The target is a bacterial NUDIX hydrolase: MAADHDPGALILAAGGIIEKASATGPLVALVFREGHNNQWSLPKGKQDPGETLLETACREVEEETGCRVRLTGFGGVTHYYHGRLPKVVLYWRMALVEDGNFTPSDEVQAVSWLPPAKAAARVAHEDERQLLCKIYKLKAQG

The starting binder is a nanobody (VHH): DVQLQESGGGLVQAGGSLRLSCAASGSLSSFRSVGWWRQAPGKEREFVARIFRSGSIKLADSVKGRFTISIDSAENTLALQMNRLKPEDTAVYYCFARNSDLYWGQGTQVTVSS

Predicted complex (target, then binder):
């Protein structure tokens, strides 16, 4: 009797590393998730039926942040546990085109724009921290 | 639990128009996005159109210029205006609404005859 389809089940998701220019350098968007133990993370979400993961990334970014974006490249992959299931997330790098109206949702309660070093320090998941450090060439921090 | 019910499907000649409606048990404006998918016999579901809560609209390339998606706030209904219909638009059309979960309607048949 398999638990919810098999022991190999995993969550496959996609998201974005959204960058905008500022007077003091690039800023990266993080989202706040109260329902996930009050954690900051990169915007991301599960694939919908019939989507490519790239389409998922773009859709989830607009749904969670209200931002319209342009792709600039692949950012990398994270994996960690969400509850009992492993979660694998593909991230694309994105440039902000238009900052839309953010409205809190049941999944995302806030958006924050931070310099890359502060964003890396703020994310709850170590894999997301390491991804940001790699992209922005930040020194490893403890 | 969100309930969605489509209406307005039917048989139409190529070149004709149809307007689909989707009624929702909850406020459509509260979802992160709402839209339409379709599924032709023997084919996978195909994205048709979406409205994000921001107001942005996305249409599949195959329907751009022919289909229009809108929300009627007074009636709390999602609409899909389908113009210049082609036989390849024949499918069951499903409305959907998304927040942390994805909800689907039961579908309405659209048949476009030559």
């Amino acid at each position: 009797m398999a638990a919810d389809h098999d022991p190999g089940a995993l969550i496959l998701a996609a998201g974005g590393i959204i960058e905008k220019a500022s007077a003091t350098g690039p800023l990266v968007a993080l989202v706040f998730r109260e329902g996930h133990n009050n954690q900051w993370s990169l915007p991301k979400g599960k694939q919908d039926p019939g989507e490519t993961l790239l389409e998922t990334a773009c859709r989830e970014v607009e749904e969670e942040t209200g931002c319209r974006v342009r792709l600039t490249g692949f950012g990398g992959v994270t994996h960690y546990y969400h509850g009992r299931l492993p979660k694998v997330v593909l991230y694309w790098r994105m440039a902000l085109v238009e900052d839309g109206n953010f409205t809190p949702s049941d999944e995302v309660q806030a958006v924050s724009w931070l310099p890359p070093a502060k964003a890396a320090a703020r994310v709850a998941h170590e894999d997301e921290r390491q991804l940001l450090c790699k992209i922005y060439k930040l020194k490893a921090q403890g | 639990d969100v309930q969605l019910q489509e209406s307005g499907g039917g048989l139409v000649q190529a070149g004709g128009s149809l307007r689909l409606s989707c009624a929702a048990s909850g406020s459509l404006s509260s979802f992160r996005s709402v839209g339409w998918w379709r599924q032709a016999p023997g084919k996978e579901r195909e994205f048709v159109a979406r409205i994000f809560r921001s107001g942005s609209i996305k249409l599949a390339d195959s329907v751009k210029g022919r289909f229009t998606i809108s929300i009627d706030s007074a009636e709390n209904t999602l609409a899909l205006q389908m113009n210049r219909l082609k036989p390849e638009d024949t499918a069951v059309y499903y409305c959907f609404a998304r927040n942390s979960d994805l909800y689907w309607g039961q579908g309405t048949q659209v048949t476009v005859s030559s």

The site is largely acidic. It centres on a target helix bearing Arg59, Glu60, Glu62 and Glu63, bordered by loops around Asp48 and Thr103 and by strand residues Cys67, Arg68 and Glu98. At the start, binder Arg32, Arg50 and Arg98 form salt bridges to target carboxylates, while binder Phe52 rests on the helix. Numbering is sequential along each chain and follows no antibody scheme.

All structures and effects on binding here are computed, not measured in a laboratory. Each design is made from and compared with the best so far, called the incumbent.

What happens when F52H puts histidine into the binder's CDR2?

Prediction: The modelled interaction gets much weaker. Phe52 lies against target Arg59, Glu62 and Glu63, whereas the histidine variant cannot be placed reliably. A smaller, more polar ring may cover the hydrocarbon stems of those side chains less well.

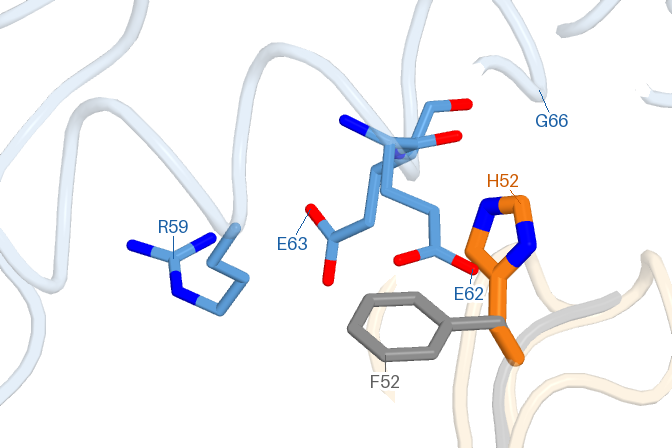
F52H is laid onto the earlier design's pose, with the old side chain gray, the new one orange and target Arg59, Glu62, Glu63 and Gly66 blue. Dashes in these pictures mark polar contacts in a single prediction; the text follows the consensus of the predictions, so the two can differ.

How does leucine, F52L, fare in the same place?

Prediction: It is predicted to impair binding. Again no dependable pose emerges. Leucine is nonpolar, so hydrophobicity alone seems unable to replace the broad, flat face of phenylalanine.

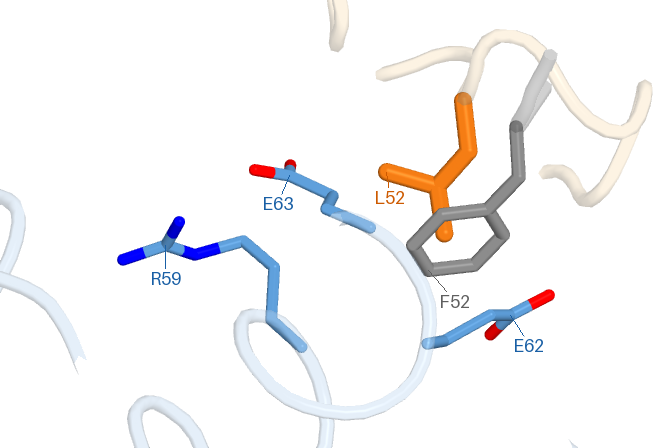
F52L is shown with target Arg59, Glu62 and Glu63.

What comes of pairing S33T in CDR1 with L102G in CDR3?

Prediction: Predicted affinity is lower. Thr33 still touches target Glu63 but lacks serine's hydrogen bond to it, and Gly102 gives up leucine's glancing contact with target Asp48 and Pro49. Either mutation could be responsible.

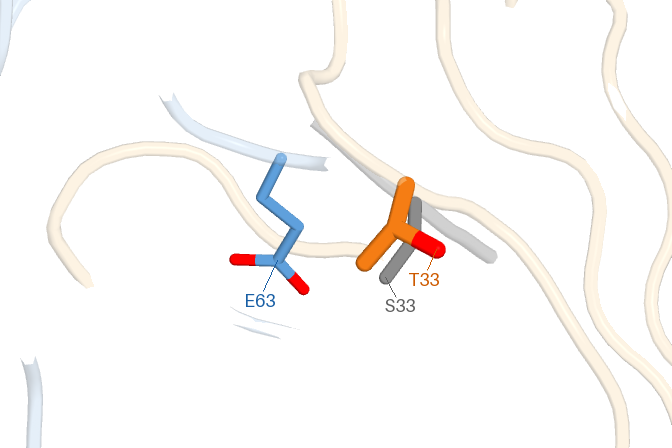
S33T is shown beside target Glu63.

What does L102G do alone?

Prediction: This is a predicted loss, so the previous result need not reflect Thr33. The light contact with target Asp48 and Pro49 disappears. Binder Trp37 trades packing against Pro49 for a hydrogen bond to its backbone, and binder Phe96 meets Asp48, but these shifts apparently do not compensate.

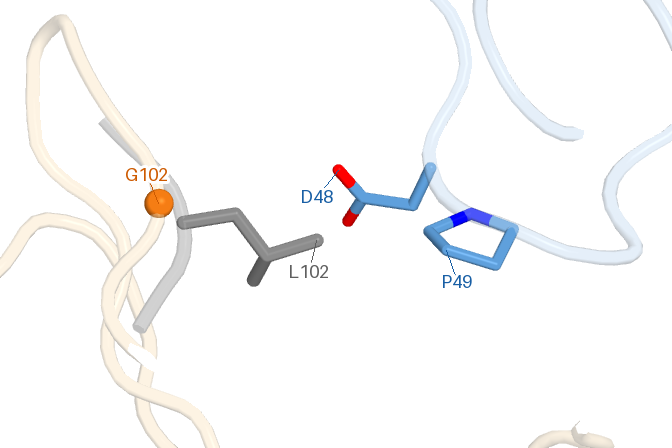
L102G appears with target Asp48 and Pro49.

How do the CDR2 mutations F52Y and S56G behave together?

Prediction: Predicted affinity is about the same, and the starting design remains the incumbent. Tyr52 covers the same helix residues as phenylalanine, while Gly56 loses serine's hydrogen bond to target Glu62. Tyrosine seems tolerated and that bond dispensable, although opposing effects could cancel.

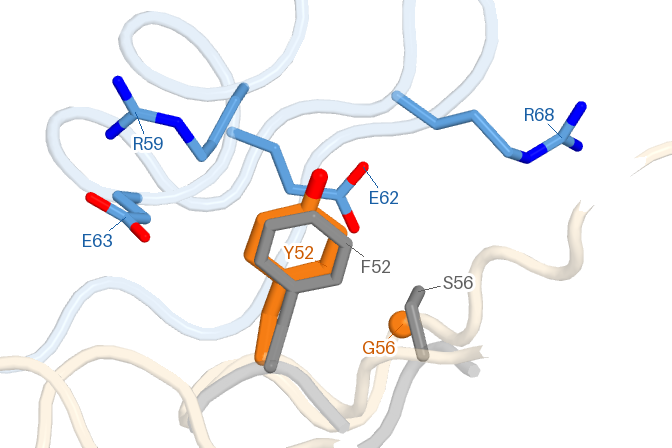
F52Y and S56G are drawn with target Arg59, Glu62, Glu63 and Arg68.

Does S100K, which adds a positive charge to CDR3, make a difference?

Prediction: Modelled binding is essentially unchanged. The backbone hydrogen bond to target Asp106 survives, while the one from serine's side chain goes. Despite the nearby acid, lysine forms no salt bridge.

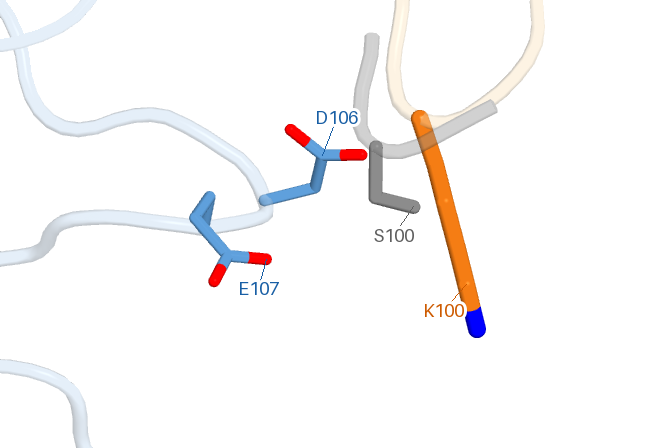
S100K is shown near target Asp106 and Glu107.

What follows when S56F gives CDR2 another aromatic ring?

Prediction: The mutation is predicted to improve binding, and this design becomes the incumbent. In place of serine's hydrogen bond to target Glu62, Phe56 lies against Glu62, Cys67, Arg68, Glu98, Asp99 and Gly100. Burying this wider patch plausibly outweighs losing both that bond and the one from binder Ser54 to Glu62.

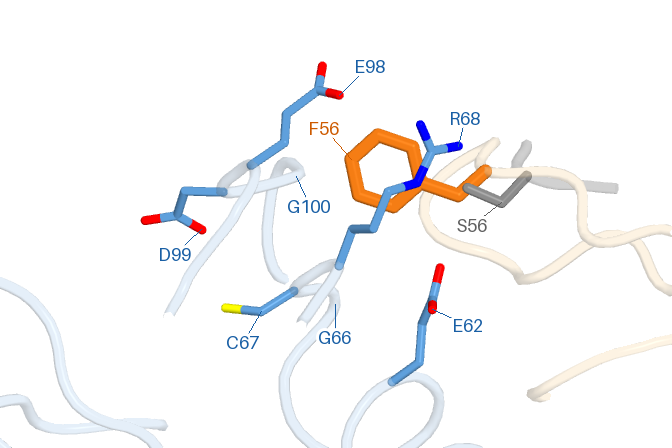
S56F is shown among target Glu62, Cys67, Arg68, Glu98, Asp99 and Gly100.

With Phe56 in place, what is the effect of F52Y plus S100R?

Prediction: The modelled interaction gets stronger, and both mutations carry forward. Tyr52 reaches target Arg59 as well as Glu62 and Glu63, the pair Phe52 touches in this background. Arg100 loses serine's hydrogen bonds to target Asp106 and only grazes it, while binder Arg32 moves a salt bridge from target Glu63 to Glu107. Neither mutation can be credited alone.

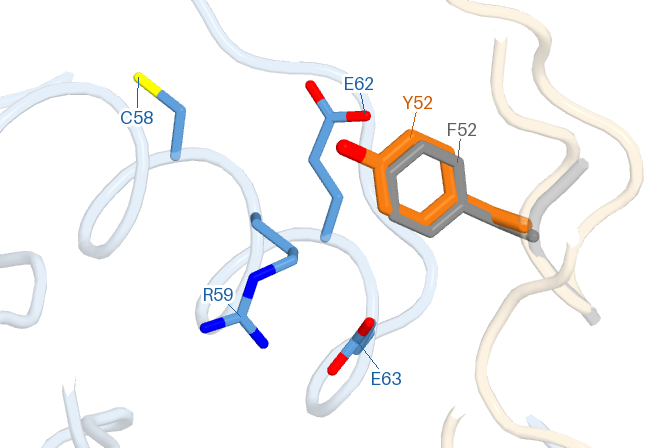
F52Y appears with target Cys58, Arg59, Glu62 and Glu63.

How does the incumbent respond to Y52V?

Prediction: A large predicted loss follows. Where tyrosine spans target Arg59, Glu62 and Glu63, valine scarcely reaches the glutamates, and several binder arginines change their contacts. Together with histidine and leucine, this suggests that the helix favors a large, mostly nonpolar aromatic partner.

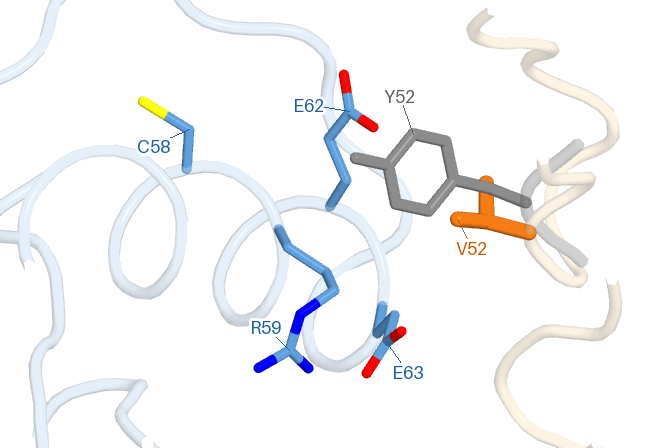
Y52V is drawn against target Cys58, Arg59, Glu62 and Glu63.

What about Y52F combined with L102V?

Prediction: The pair is predicted to diminish binding. Phe52 keeps tyrosine's helix contacts, but Val102 only brushes target Asp48, against which leucine now packs. The contacts point toward the shorter side chain at 102, though removing tyrosine's hydroxyl may also matter.

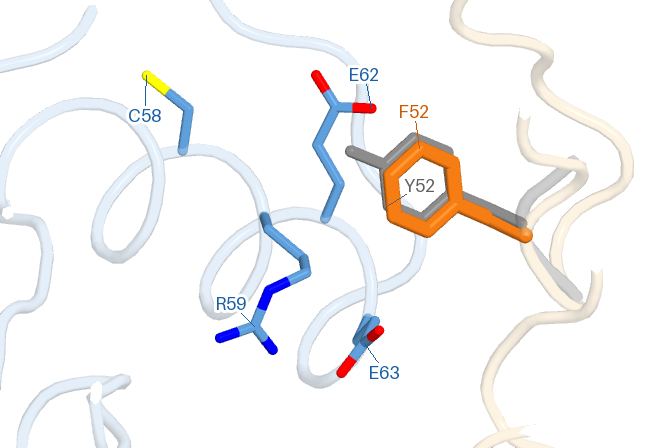
Y52F is shown with target Cys58, Arg59, Glu62 and Glu63.

Where does the single mutation L102A lead?

Prediction: Predicted affinity is far lower. Alanine makes no lasting contact with the target, so the packing against Asp48 is lost. New contacts from binder Arg50 to target Glu51 and binder Trp104 to target Pro49 do not rescue it. Leucine's reach probably matters, although this small contact does not fully explain so large a drop.

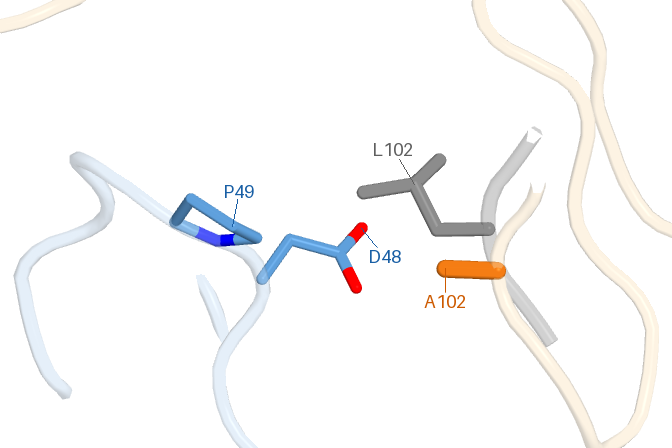
L102A appears beside target Asp48 and Pro49.

What results from F56W together with R100K?

Prediction: The modelled interaction becomes much weaker. Of Phe56's target partners, now Cys67, Arg68, Glu98 and Gly100, tryptophan retains only Arg68. Lys100, like arginine, just skims target Asp106. The larger contact change is at 56, but this design cannot separate the two mutations.

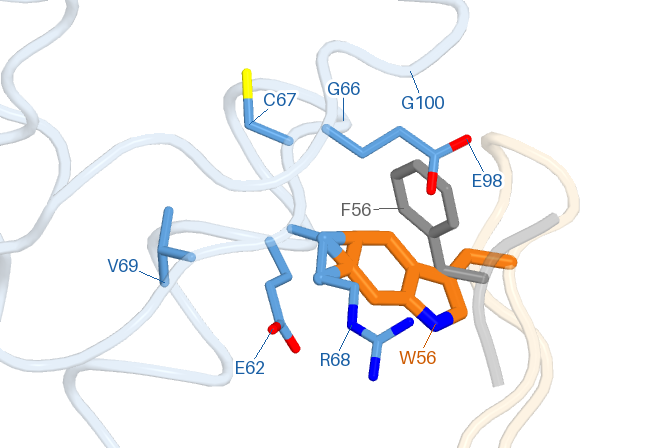
F56W is shown with target residues including Glu62, Cys67, Arg68, Glu98 and Gly100.

And how does F56W fare by itself?

Prediction: It is predicted to impair binding, less severely than the pair. Trp56 touches target Arg68 and Glu98 but misses Cys67 and Gly100, and binder Arg53 loses a hydrogen bond to target Thr103. The bulkier ring probably fits this patch less closely. The comparison also suggests that R100K adds a cost alongside Trp56, which its own contacts do not explain.

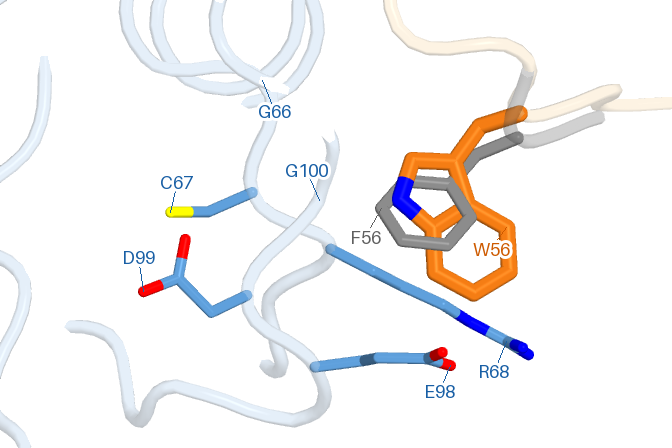
F56W is drawn among target Gly66, Cys67, Arg68, Glu98, Asp99 and Gly100.

What do R53Q in CDR2 and L102I in CDR3 do jointly?

Prediction: They bring a predicted loss. Arg53 hydrogen-bonds to target Thr103 and the backbone of Pro104 and leans on Ser105, whereas glutamine merely rests against Thr103. Ile102 preserves the contact with target Asp48. The missing hydrogen bonds are the likelier cause, though neither mutation is isolated.

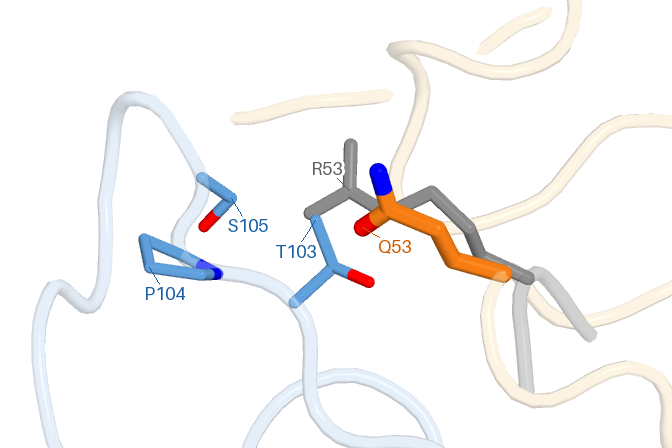
R53Q is shown with target Thr103, Pro104 and Ser105.

What happens when K58D reverses a charge in CDR2?

Prediction: It is predicted to boost binding, giving a new incumbent. Lys58 has no stable target partner, but Asp58 forms a salt bridge with target Arg68, and the backbone of binder Ile57 gains a hydrogen bond to that arginine. These links appear to outweigh any repulsion from nearby target Glu62.

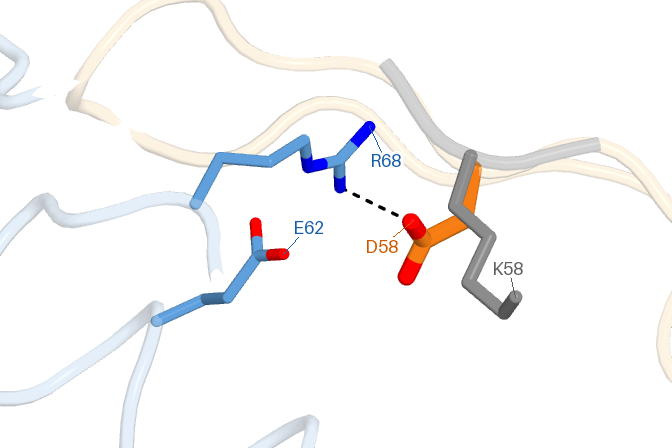
K58D appears with target Glu62 and Arg68.

How does S33M in CDR1 affect the design?

Prediction: Predicted affinity is lower. Methionine touches target Arg59 and Glu63 but cannot reproduce serine's hydrogen bond to Glu63, and binder Arg98 loses its salt bridge to target Glu60. A small hydroxyl-bearing side chain may suit this charged cluster better than extra bulk.

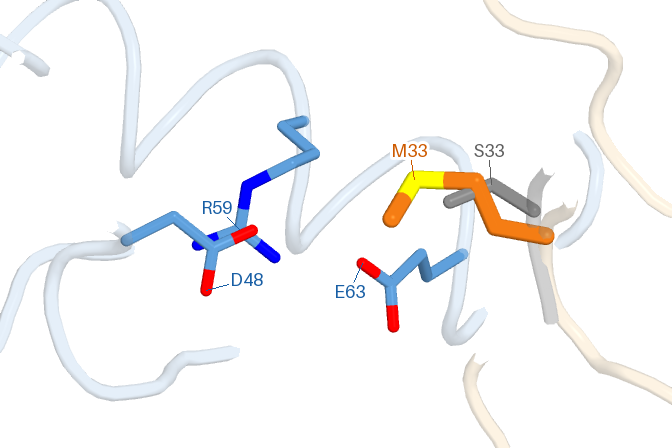
S33M is drawn with target Asp48, Arg59 and Glu63.

What happens when R53E reverses another charge in CDR2?

Prediction: The modelled interaction gets far weaker, and the variant has no reliable placement. Glutamate cannot donate the hydrogen bonds that arginine supplies to target Thr103 and Pro104, and the acidic surroundings may repel it.

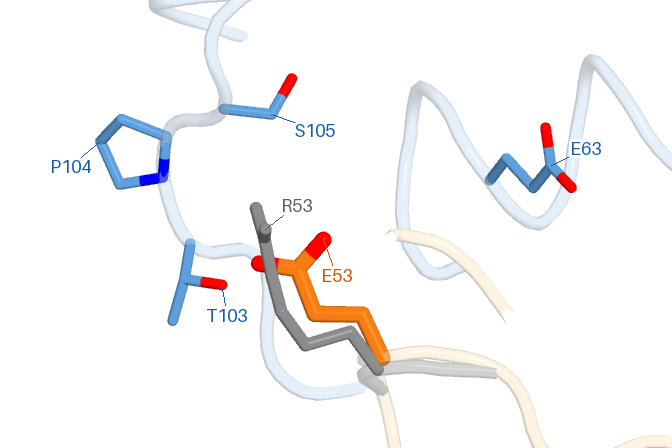
R53E is laid onto the earlier design's pose beside target Glu63, Thr103, Pro104 and Ser105.

The best design overall carries F52Y, S56F, K58D and S100R. Its predicted binding is far stronger than that of the start, and its interface is modelled with confidence.

Its sequence is: DVQLQESGGGLVQAGGSLRLSCAASGSLSSFRSVGWWRQAPGKEREFVARIYRSGFIDLADSVKGRFTISIDSAENTLALQMNRLKPEDTAVYYCFARNRDLYWGQGTQVTVSS

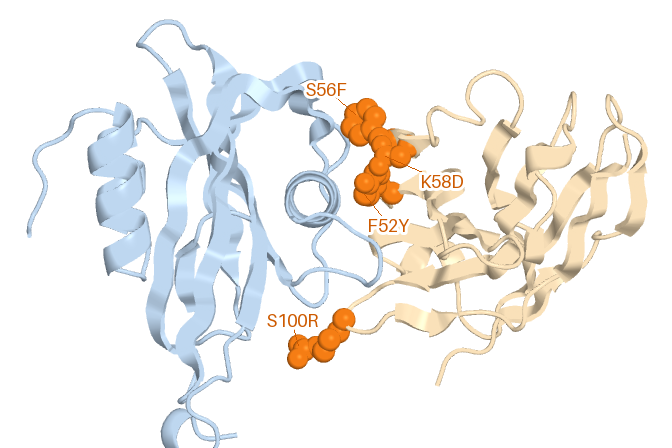
The whole final complex shows the target in pale blue and the binder in pale orange, with side chains that differ from the start as orange spheres.

Against this target, the predictions favor an interface built around the binder's CDR2. Position 52 calls for tyrosine or phenylalanine across target Arg59, Glu62 and Glu63, and position 56 for phenylalanine on the patch around target Cys67, Arg68 and Glu98. Flanking these rings, arginine at 53 hydrogen-bonds to the target's Thr103 loop, and aspartate at 58 pairs with target Arg68.

Outside CDR2, they favor serine at 33 for its hydrogen bond to target Glu63 and leucine at 102 against target Asp48. Binder Arg32 and Arg98 supply salt bridges, though neither is tested by mutation. Arg100 is retained but hardly meets the target, so its role is uncertain.

The predictions argue against histidine or aliphatic side chains at 52, tryptophan at 56, methionine at 33, an acid at 53 and shortening the side chain at 102. Charge is best matched to each position's local partner: even on this acidic site, predicted binding improves with a negative residue where it can reach a target arginine.